# Designing a nanobody against a MerR family regulator

The target is a MerR family transcriptional regulator from Pseudomonadota, or possibly one domain of it.

Target sequence: MENGNRLPQLAICILEEQTQVTLADLCHACAVHAERIIELVDIGLLEPRGREPARWRFSGASLQRARRALRLQRDIGVDLAGAALALELLDEIESLRARLRALGGE

Starting nanobody sequence: QVQLQESGGGLVQAGGSLRLSCAASGNLRSNNAMGWYRQAPGKEREFVAGIGRYGTTDYADSVKGRFTISRDNAKNTVYLQMNSLKPEDTAVYYCAVIRRLLYLFRGAAEYWGQGTQVTVSS

Computed backbone of the complex, before any changes:
């Protein structure tokens, strides 16, 4: 029962999620100027594909990451470095939780 | 491996200017930040200025408004323009590569240059 019809749909979903968001799209979605997004890239919180800002492509995950970082700054008052640290720690927590689930300990 | 070579240090009168350069060679990651630290005799090495690949900058409060960091990505070179120099700016200035954004402004440097002496006389 190989299901060949699943592969094209999965590939489309992966492609749509990976690299469709431009700098302009991100600025619009986050209601910020390009300078703010460029800072997020410079500090490494976002990692777009492309060498120059005009040609950057971000994933949908990067969009969500940017929104979370900006909300931390606005709502809690952490600076940009603090928001980046918080998101890195949250990533590590999720990674550790995934490993714990794999060991059966949830 | 990354190697860093500083230049531009020297003796200058108070109120004068110097421009430091640092050329990086080796396998520098495209997203590395670069910066300058300094160490005066008997003191701990302190952060002076840093710059990300796309131009985000940070400065120690003691140099803000007097020093300007800039970067030429094509040459893998970072510059520190130091204006209105004071005797307390006397130190060995070290170029550094900062591995991650989390450490851009406060992080541990991954690679260090050999340093260049800056001496500001009254």
């Amino acid at each position: 029962m190989e299901n060949g019809n699943r592969l094209p749909q999965l590939a489309i979903c992966i492609l749509e999620e990976q690299t469709q968001v431009t700098l302009a799209d991100l600025c619009h979605a986050c209601a910020v100027h390009a300078e703010r997004i460029i800072e997020l890239v410079d500090i490494g919180l976002l990692e777009p594909r492309g060498r120059e800002p005009a040609r950057w492509r971000f994933s949908g995950a990067s969009l969500q990451r940017a929104r979370r970082a900006l909300r931390l700054q606005r709502d809690i008052g952490v600076d940009l470095a603090g928001a980046a640290l918080a998101l890195e720690l949250l990533d590590e927590i999720e990674s550790l939780r995934a490993r714990l689930r794999a060991l059966g300990g949830e | 491996q990354v190697q860093l070579q500083e230049s531009g240090g020297g003796l200058v009168q108070a109120g004068g200017s110097l421009r430091l350069s640092c050329a990086a060679s080796g396998n520098l990651r495209s997203n590395n930040a670069m910066g300058w630290y300094r160490q005066a005799p008997g003191k701990e090495r302190e952060f002076v200025a840093g710059i990300g690949r796309y131009g985000t900058t940070d400065y120690a409060d003691s140099v803000k408004g007097r020093f300007t960091i800039s970067r030429d990505n094509a040459k893998n070179t970072v510059y520190l323009q130091m204006n209105s120099l004071k005797p307390e700016d006397t130190a060995v200035y070290y170029c550094a590569v900062i591995r991650r954004l989390l450490y851009l402004f406060r992080g541990a440097a991954e690679y260090w240059g050999q340093g260049t002496q800056v001496t500001v006389s009254s």

The site on the target includes a helical stretch bearing Ile38, Val41, Asp42 and Ile43, the following loop from Gly44 to Arg51, nearby Pro53 and Trp56, and another helical stretch from Leu80 to Glu88. Numbering is sequential along each chain and follows no antibody scheme.

Of the nanobody's binding loops, CDR1, CDR2 and CDR3, the second starts out hydrogen-bonded to target Asp42 through the backbone of residues 53 to 56. Each candidate is made from the incumbent, the best design so far, and compared with it. Every structure and binding outcome described here is computed rather than measured.

## Gly52Ser and Leu102Ile

Problem: What happens when Gly52Ser in CDR2 is combined with Leu102Ile in CDR3?

Solution: The candidate is predicted to bind much more weakly and is dropped. In the incumbent, Gly52 grazes target Asp42, while Leu102 lightly meets target Ile43, Ala81 and Glu88. The candidate cannot be placed reliably on the target. Crowding from the added serine side chain is plausible, but either mutation could be responsible.

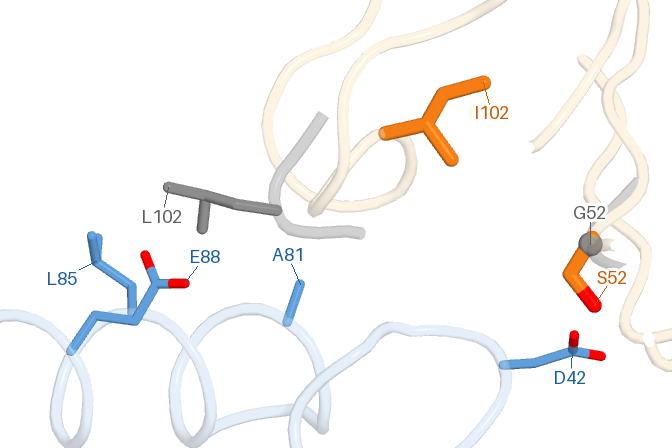
Gly52Ser and Leu102Ile are overlaid on the incumbent's pose, with old side chains gray, new ones orange, and target Asp42, Ala81, Leu85 and Glu88 blue. The close-ups each come from a single predicted structure, whose polar contacts are dashed; the discussion ignores those that don't recur across predictions.

## Thr57Ala

Problem: How does Thr57Ala, which trims a CDR2 side chain, affect binding?

Solution: Predicted affinity is about the same, so the incumbent stays. Neither residue makes lasting contact with the target, which probably explains why threonine's hydroxyl and methyl groups are dispensable.

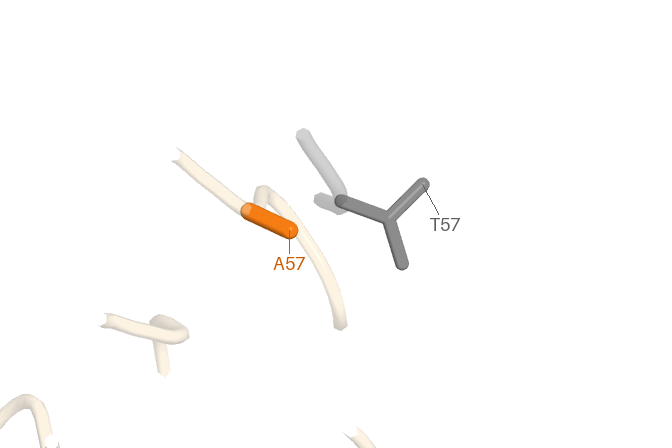
Thr57Ala is shown with no target residue near enough to draw.

## Leu101Tyr

Problem: What does an aromatic ring do in CDR3, as in Leu101Tyr?

Solution: The candidate is expected to bind about as well as the incumbent, which is retained. Leucine brushes target Asp42 and Ile43, whereas tyrosine brushes target Glu88, apparently an even trade of marginal contacts.

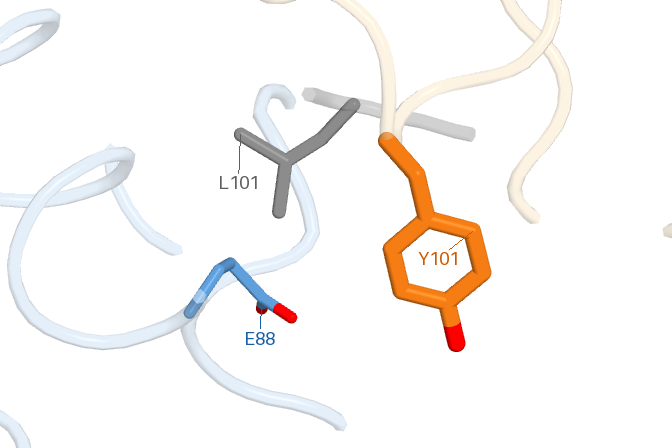
Leu101Tyr appears beside target Glu88, with the incumbent overlaid on the candidate's pose.

## Tyr54Arg

Problem: How does the nanobody respond to Tyr54Arg in CDR2?

Solution: This mutation is expected to reduce affinity sharply and is rejected. Tyr54 nestles among target Ile38, Val41, Asp42, Pro53 and Trp56 and hydrogen-bonds to the backbone of target Arg51. With arginine, no dependable binding arrangement emerges. A flexible, charged side chain seems ill suited to this largely nonpolar pocket.

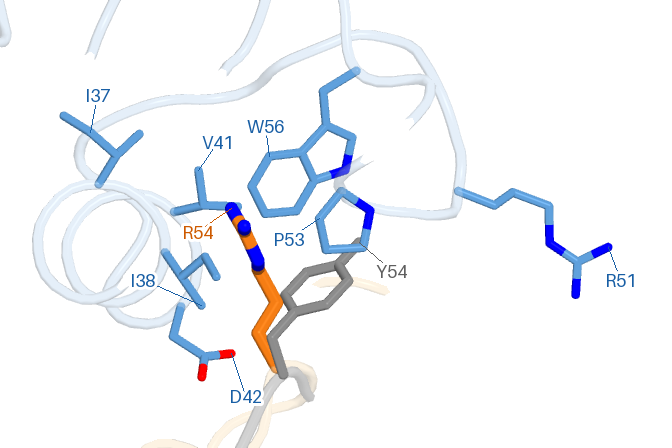
Tyr54Arg is overlaid on the incumbent's pose near target Ile38, Val41, Asp42, Arg51, Pro53 and Trp56.

## Gly52His

Problem: What follows from Gly52His, which adds a ring to CDR2?

Solution: The candidate is predicted to bind more weakly, so glycine stays. Where glycine only skims target Asp42, histidine hydrogen-bonds to that residue's backbone and rests against both it and target Ile43. However, binder Arg53 loses its backbone hydrogen bond to Asp42. The added bulk may disturb the loop at a cost that outweighs the new contacts.

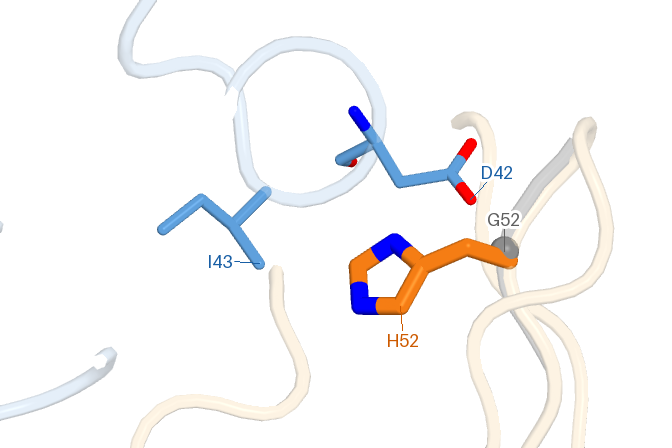
Gly52His is shown with target Asp42 and Ile43.

## Thr56Pro

Problem: What is the effect of Thr56Pro in CDR2?

Solution: Much weaker binding is predicted, and the incumbent stands. Thr56 lies against target Asp42 and hydrogen-bonds to it through both backbone and side chain. Proline has neither a backbone NH nor a hydroxyl and restricts the loop's shape, which may explain why the candidate's placement is uncertain.

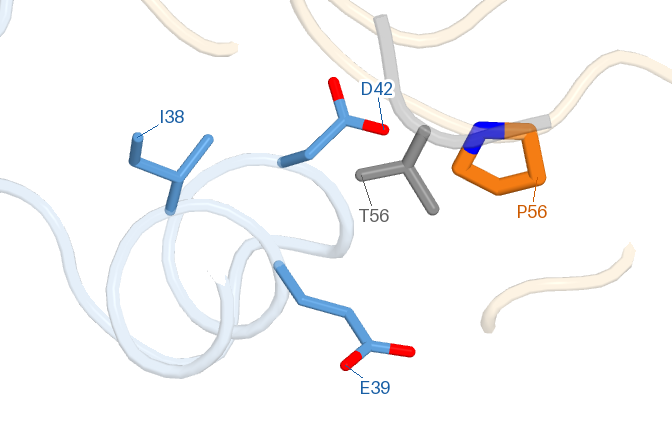
Thr56Pro is shown with target Ile38, Glu39 and Asp42.

## Tyr54Ile

Problem: How does Tyr54Ile, a branched nonpolar replacement in CDR2, fare?

Solution: It is expected to reduce affinity greatly and is discarded. No trustworthy complex is obtained. Hydrophobicity alone appears insufficient, since isoleucine lacks both tyrosine's broad ring and the hydroxyl that can reach the backbone of target Arg51.

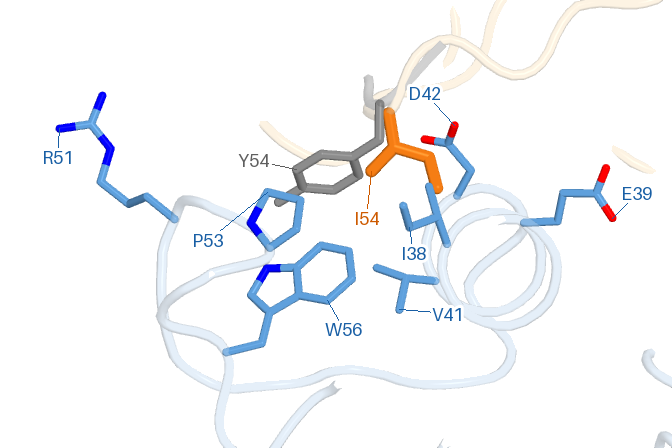
Tyr54Ile is overlaid on the incumbent's pose among target Ile38, Val41, Asp42, Arg51, Pro53 and Trp56.

## Arg53Tyr

Problem: What does Arg53Tyr, also in CDR2, do to binding?

Solution: The candidate is predicted to bind more tightly and becomes the incumbent. Both residues hydrogen-bond to target Asp42 through their backbone, but arginine also puts a positive charge close to target Arg51. Neutral tyrosine probably helps by removing that repulsion.

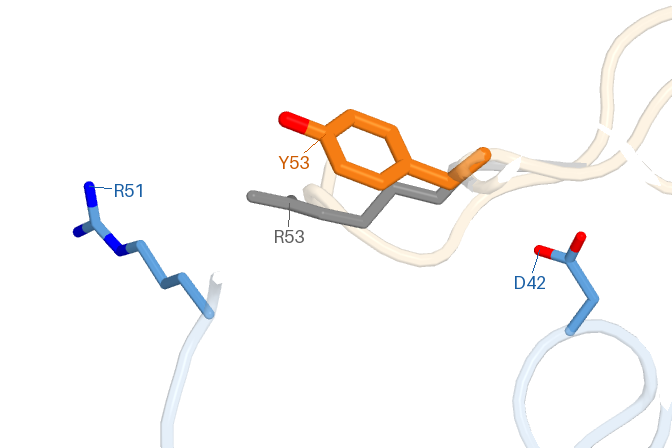
Arg53Tyr is shown with target Asp42 and Arg51.

## Ile98Ala

Problem: What happens when Ile98Ala shortens a side chain at the base of CDR3?

Solution: The mutation is expected to enhance affinity and is carried forward. Neither residue steadily touches the target, but contacts appear farther along the loop. Binder Leu101 and Leu102 form backbone-to-backbone hydrogen bonds with target Asp42 and Ile43, respectively, and Leu102 settles against target Ala84. The smaller side chain may let CDR3 sit more snugly on the site.

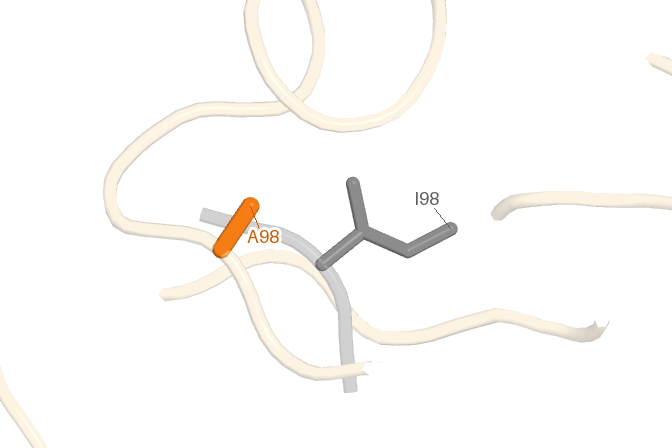
Ile98Ala is shown with no target residue within drawing range.

## Arg100Val and Phe105Leu

Problem: How do Arg100Val and Phe105Leu act together in CDR3?

Solution: Tighter binding is predicted, and both mutations join the incumbent. Arg100 lies against target Gly44, while valine covers target Ile43 as well. Leucine at 105 only grazes target Ile43 and Ala81, which phenylalanine contacts firmly. Valine's compact nonpolar shape may drive the gain, but the pair's effects cannot be separated.

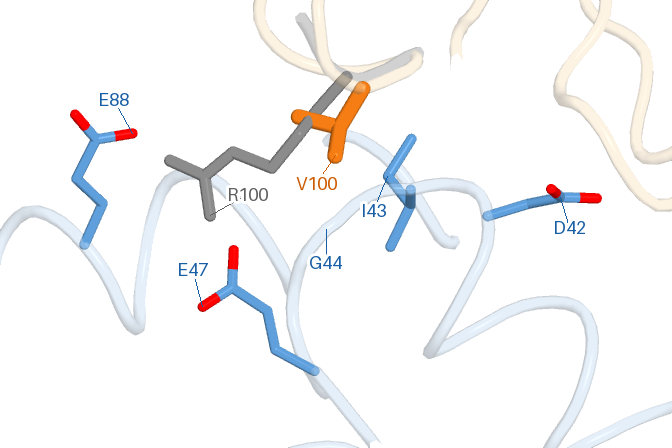
Arg100Val is shown with target Asp42, Ile43, Gly44, Glu47 and Glu88.

## Tyr54Gln

Problem: What results from Tyr54Gln, which puts a neutral amide in CDR2?

Solution: The candidate is predicted to bind far more weakly, so tyrosine remains. In this incumbent, Tyr54 keeps its original contacts, also leans on target Arg51 and hydrogen-bonds to target Trp56. Glutamine retains only a glancing contact with target Asp42. Together with the arginine and isoleucine results, this suggests that the pocket favors a flat ring with a polar tip.

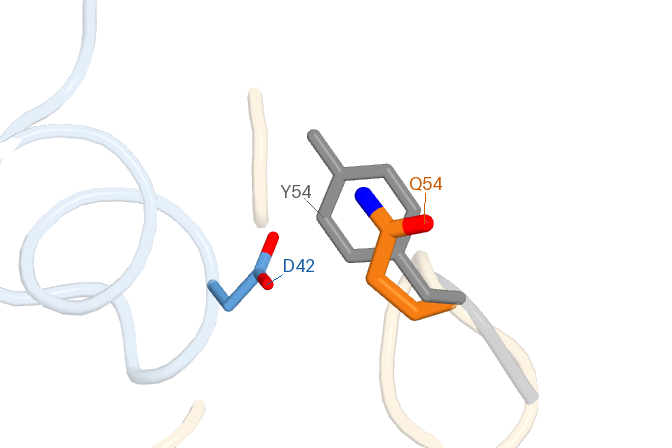
Tyr54Gln appears beside target Asp42, with the incumbent overlaid on the candidate's pose.

## Arg99Pro and Glu110Asp

Problem: What do Arg99Pro and Glu110Asp do when combined in CDR3?

Solution: Expected affinity hardly changes, and neither is adopted. Proline gives up Arg99's salt bridge to target Glu47, while position 110 has no persistent target contact with either acid. The bridge may contribute little, or another effect, such as loop stiffening, may offset its loss.

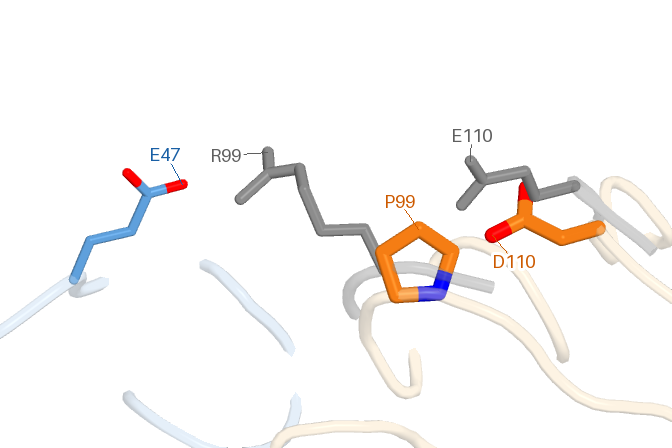
Arg99Pro and Glu110Asp are shown with target Glu47.

## Arg99Gly and Val100Ser

Problem: How does the CDR3 pair Arg99Gly and Val100Ser compare with the incumbent?

Solution: The pair is expected to reduce affinity and is set aside. The salt bridge to target Glu47 disappears, and serine merely skims target Asp42, Ile43 and Gly44, where valine sits firmly against the latter two. Binder Tyr54 also loses its packing against target Arg51. Because the previous candidate tolerates losing the bridge, poorer nonpolar contact or glycine's flexibility is a likelier cause, though neither is isolated.

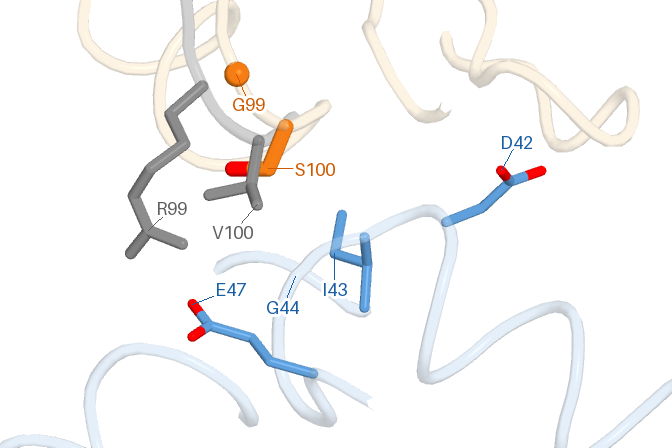
Arg99Gly and Val100Ser are shown with target Asp42, Ile43, Gly44 and Glu47.

## Asn31Arg and Asp58Phe

Problem: What comes of pairing Asn31Arg in CDR1 with Asp58Phe in CDR2?

Solution: This candidate is predicted to bind more tightly and replaces the incumbent. Asn31 scarcely reaches target Arg51, whereas the longer arginine hydrogen-bonds to the backbone of target Pro48 and Gly50. Asp58 has no stable partner on the target, but phenylalanine covers a nonpolar patch of target Ile43, Leu80 and Ala81. Binder Leu101 also gains packing against target Asp42. Either mutation, or both, could account for the gain.

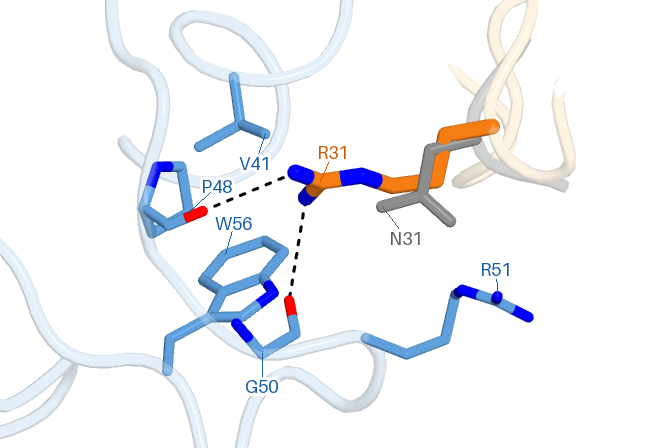
Asn31Arg is shown with target Val41, Pro48, Gly50, Arg51 and Trp56.

## Tyr53Ala and Tyr54Pro

Problem: How does the design fare with Tyr53Ala and Tyr54Pro side by side in CDR2?

Solution: A large drop in affinity is expected, and the incumbent is kept. Both tyrosines rest against target Arg51 and make backbone hydrogen bonds to target Asp42, whereas the candidate finds no convincing position. Losing both rings and the backbone NH at 54 probably dismantles this anchor, although each mutation's share is unknown.

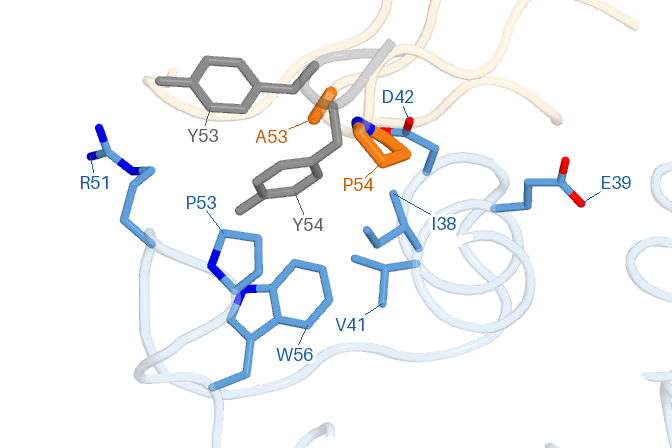
Tyr53Ala and Tyr54Pro are overlaid on the incumbent's pose near target Ile38, Val41, Asp42, Arg51, Pro53 and Trp56.

## Arg106Lys

Problem: What is the effect of Arg106Lys in CDR3?

Solution: Predicted binding is essentially unchanged, so arginine stays. Both side chains form a salt bridge with target Glu88, suggesting that either positive group serves.

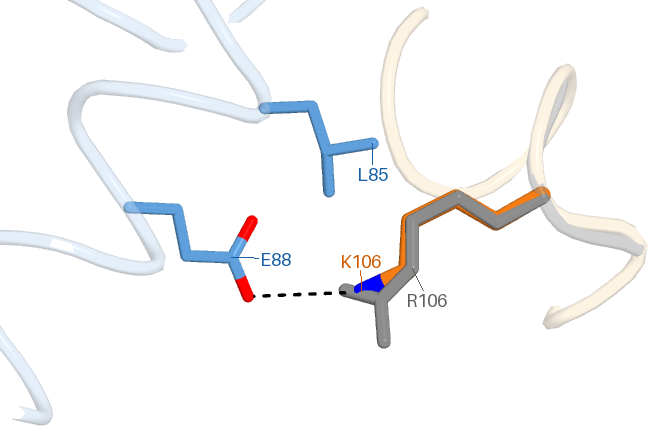
Arg106Lys is shown with target Leu85 and Glu88.

## The resulting design

The best design carries Asn31Arg, Arg53Tyr, Asp58Phe, Ile98Ala, Arg100Val and Phe105Leu. It is predicted to bind much more tightly than the starting nanobody, and its interface is modelled with confidence.

Final sequence: QVQLQESGGGLVQAGGSLRLSCAASGNLRSRNAMGWYRQAPGKEREFVAGIGYYGTTFYADSVKGRFTISRDNAKNTVYLQMNSLKPEDTAVYYCAVARVLLYLLRGAAEYWGQGTQVTVSS

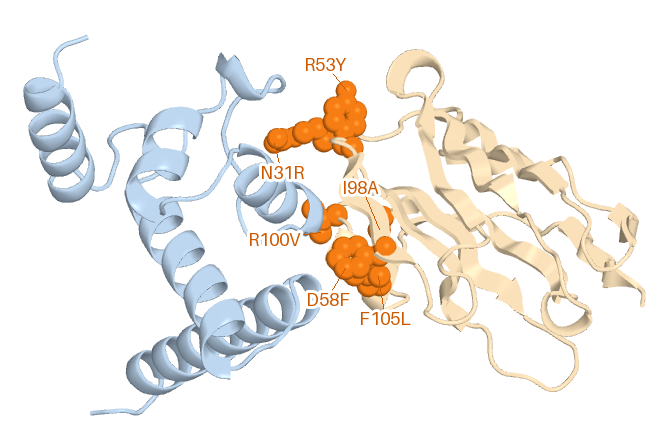
The whole final complex shows the target in pale blue and the binder in pale orange, with side chains that differ from the start as orange spheres.

## What this target wants from a binder

The predictions favor a CDR2 that grips target Asp42 through the backbone of residues 53 to 56 and the hydroxyl of Thr56. They favor glycine at binder position 52, neutral tyrosine over arginine at 53, and especially tyrosine at 54, in the pocket lined by target Ile38, Val41, Pro53 and Trp56.

Around that anchor, the favored design surrounds target Ile43 with nonpolar Phe58, Val100, Leu101 and Leu102, while a small residue at binder position 98 appears to help CDR3 form backbone hydrogen bonds. A long hydrogen-bond donor at binder position 31 reaches the target's loop. Positive residues at 99 and 106 pair with target Glu47 and Glu88, though the former bridge seems replaceable.

The predictions argue against replacing binder Tyr54, adding bulk at 52, placing proline at 56, or combining glycine at 99 with serine at 100. New contacts appear most useful when they leave the hydrogen bonds around target Asp42 intact.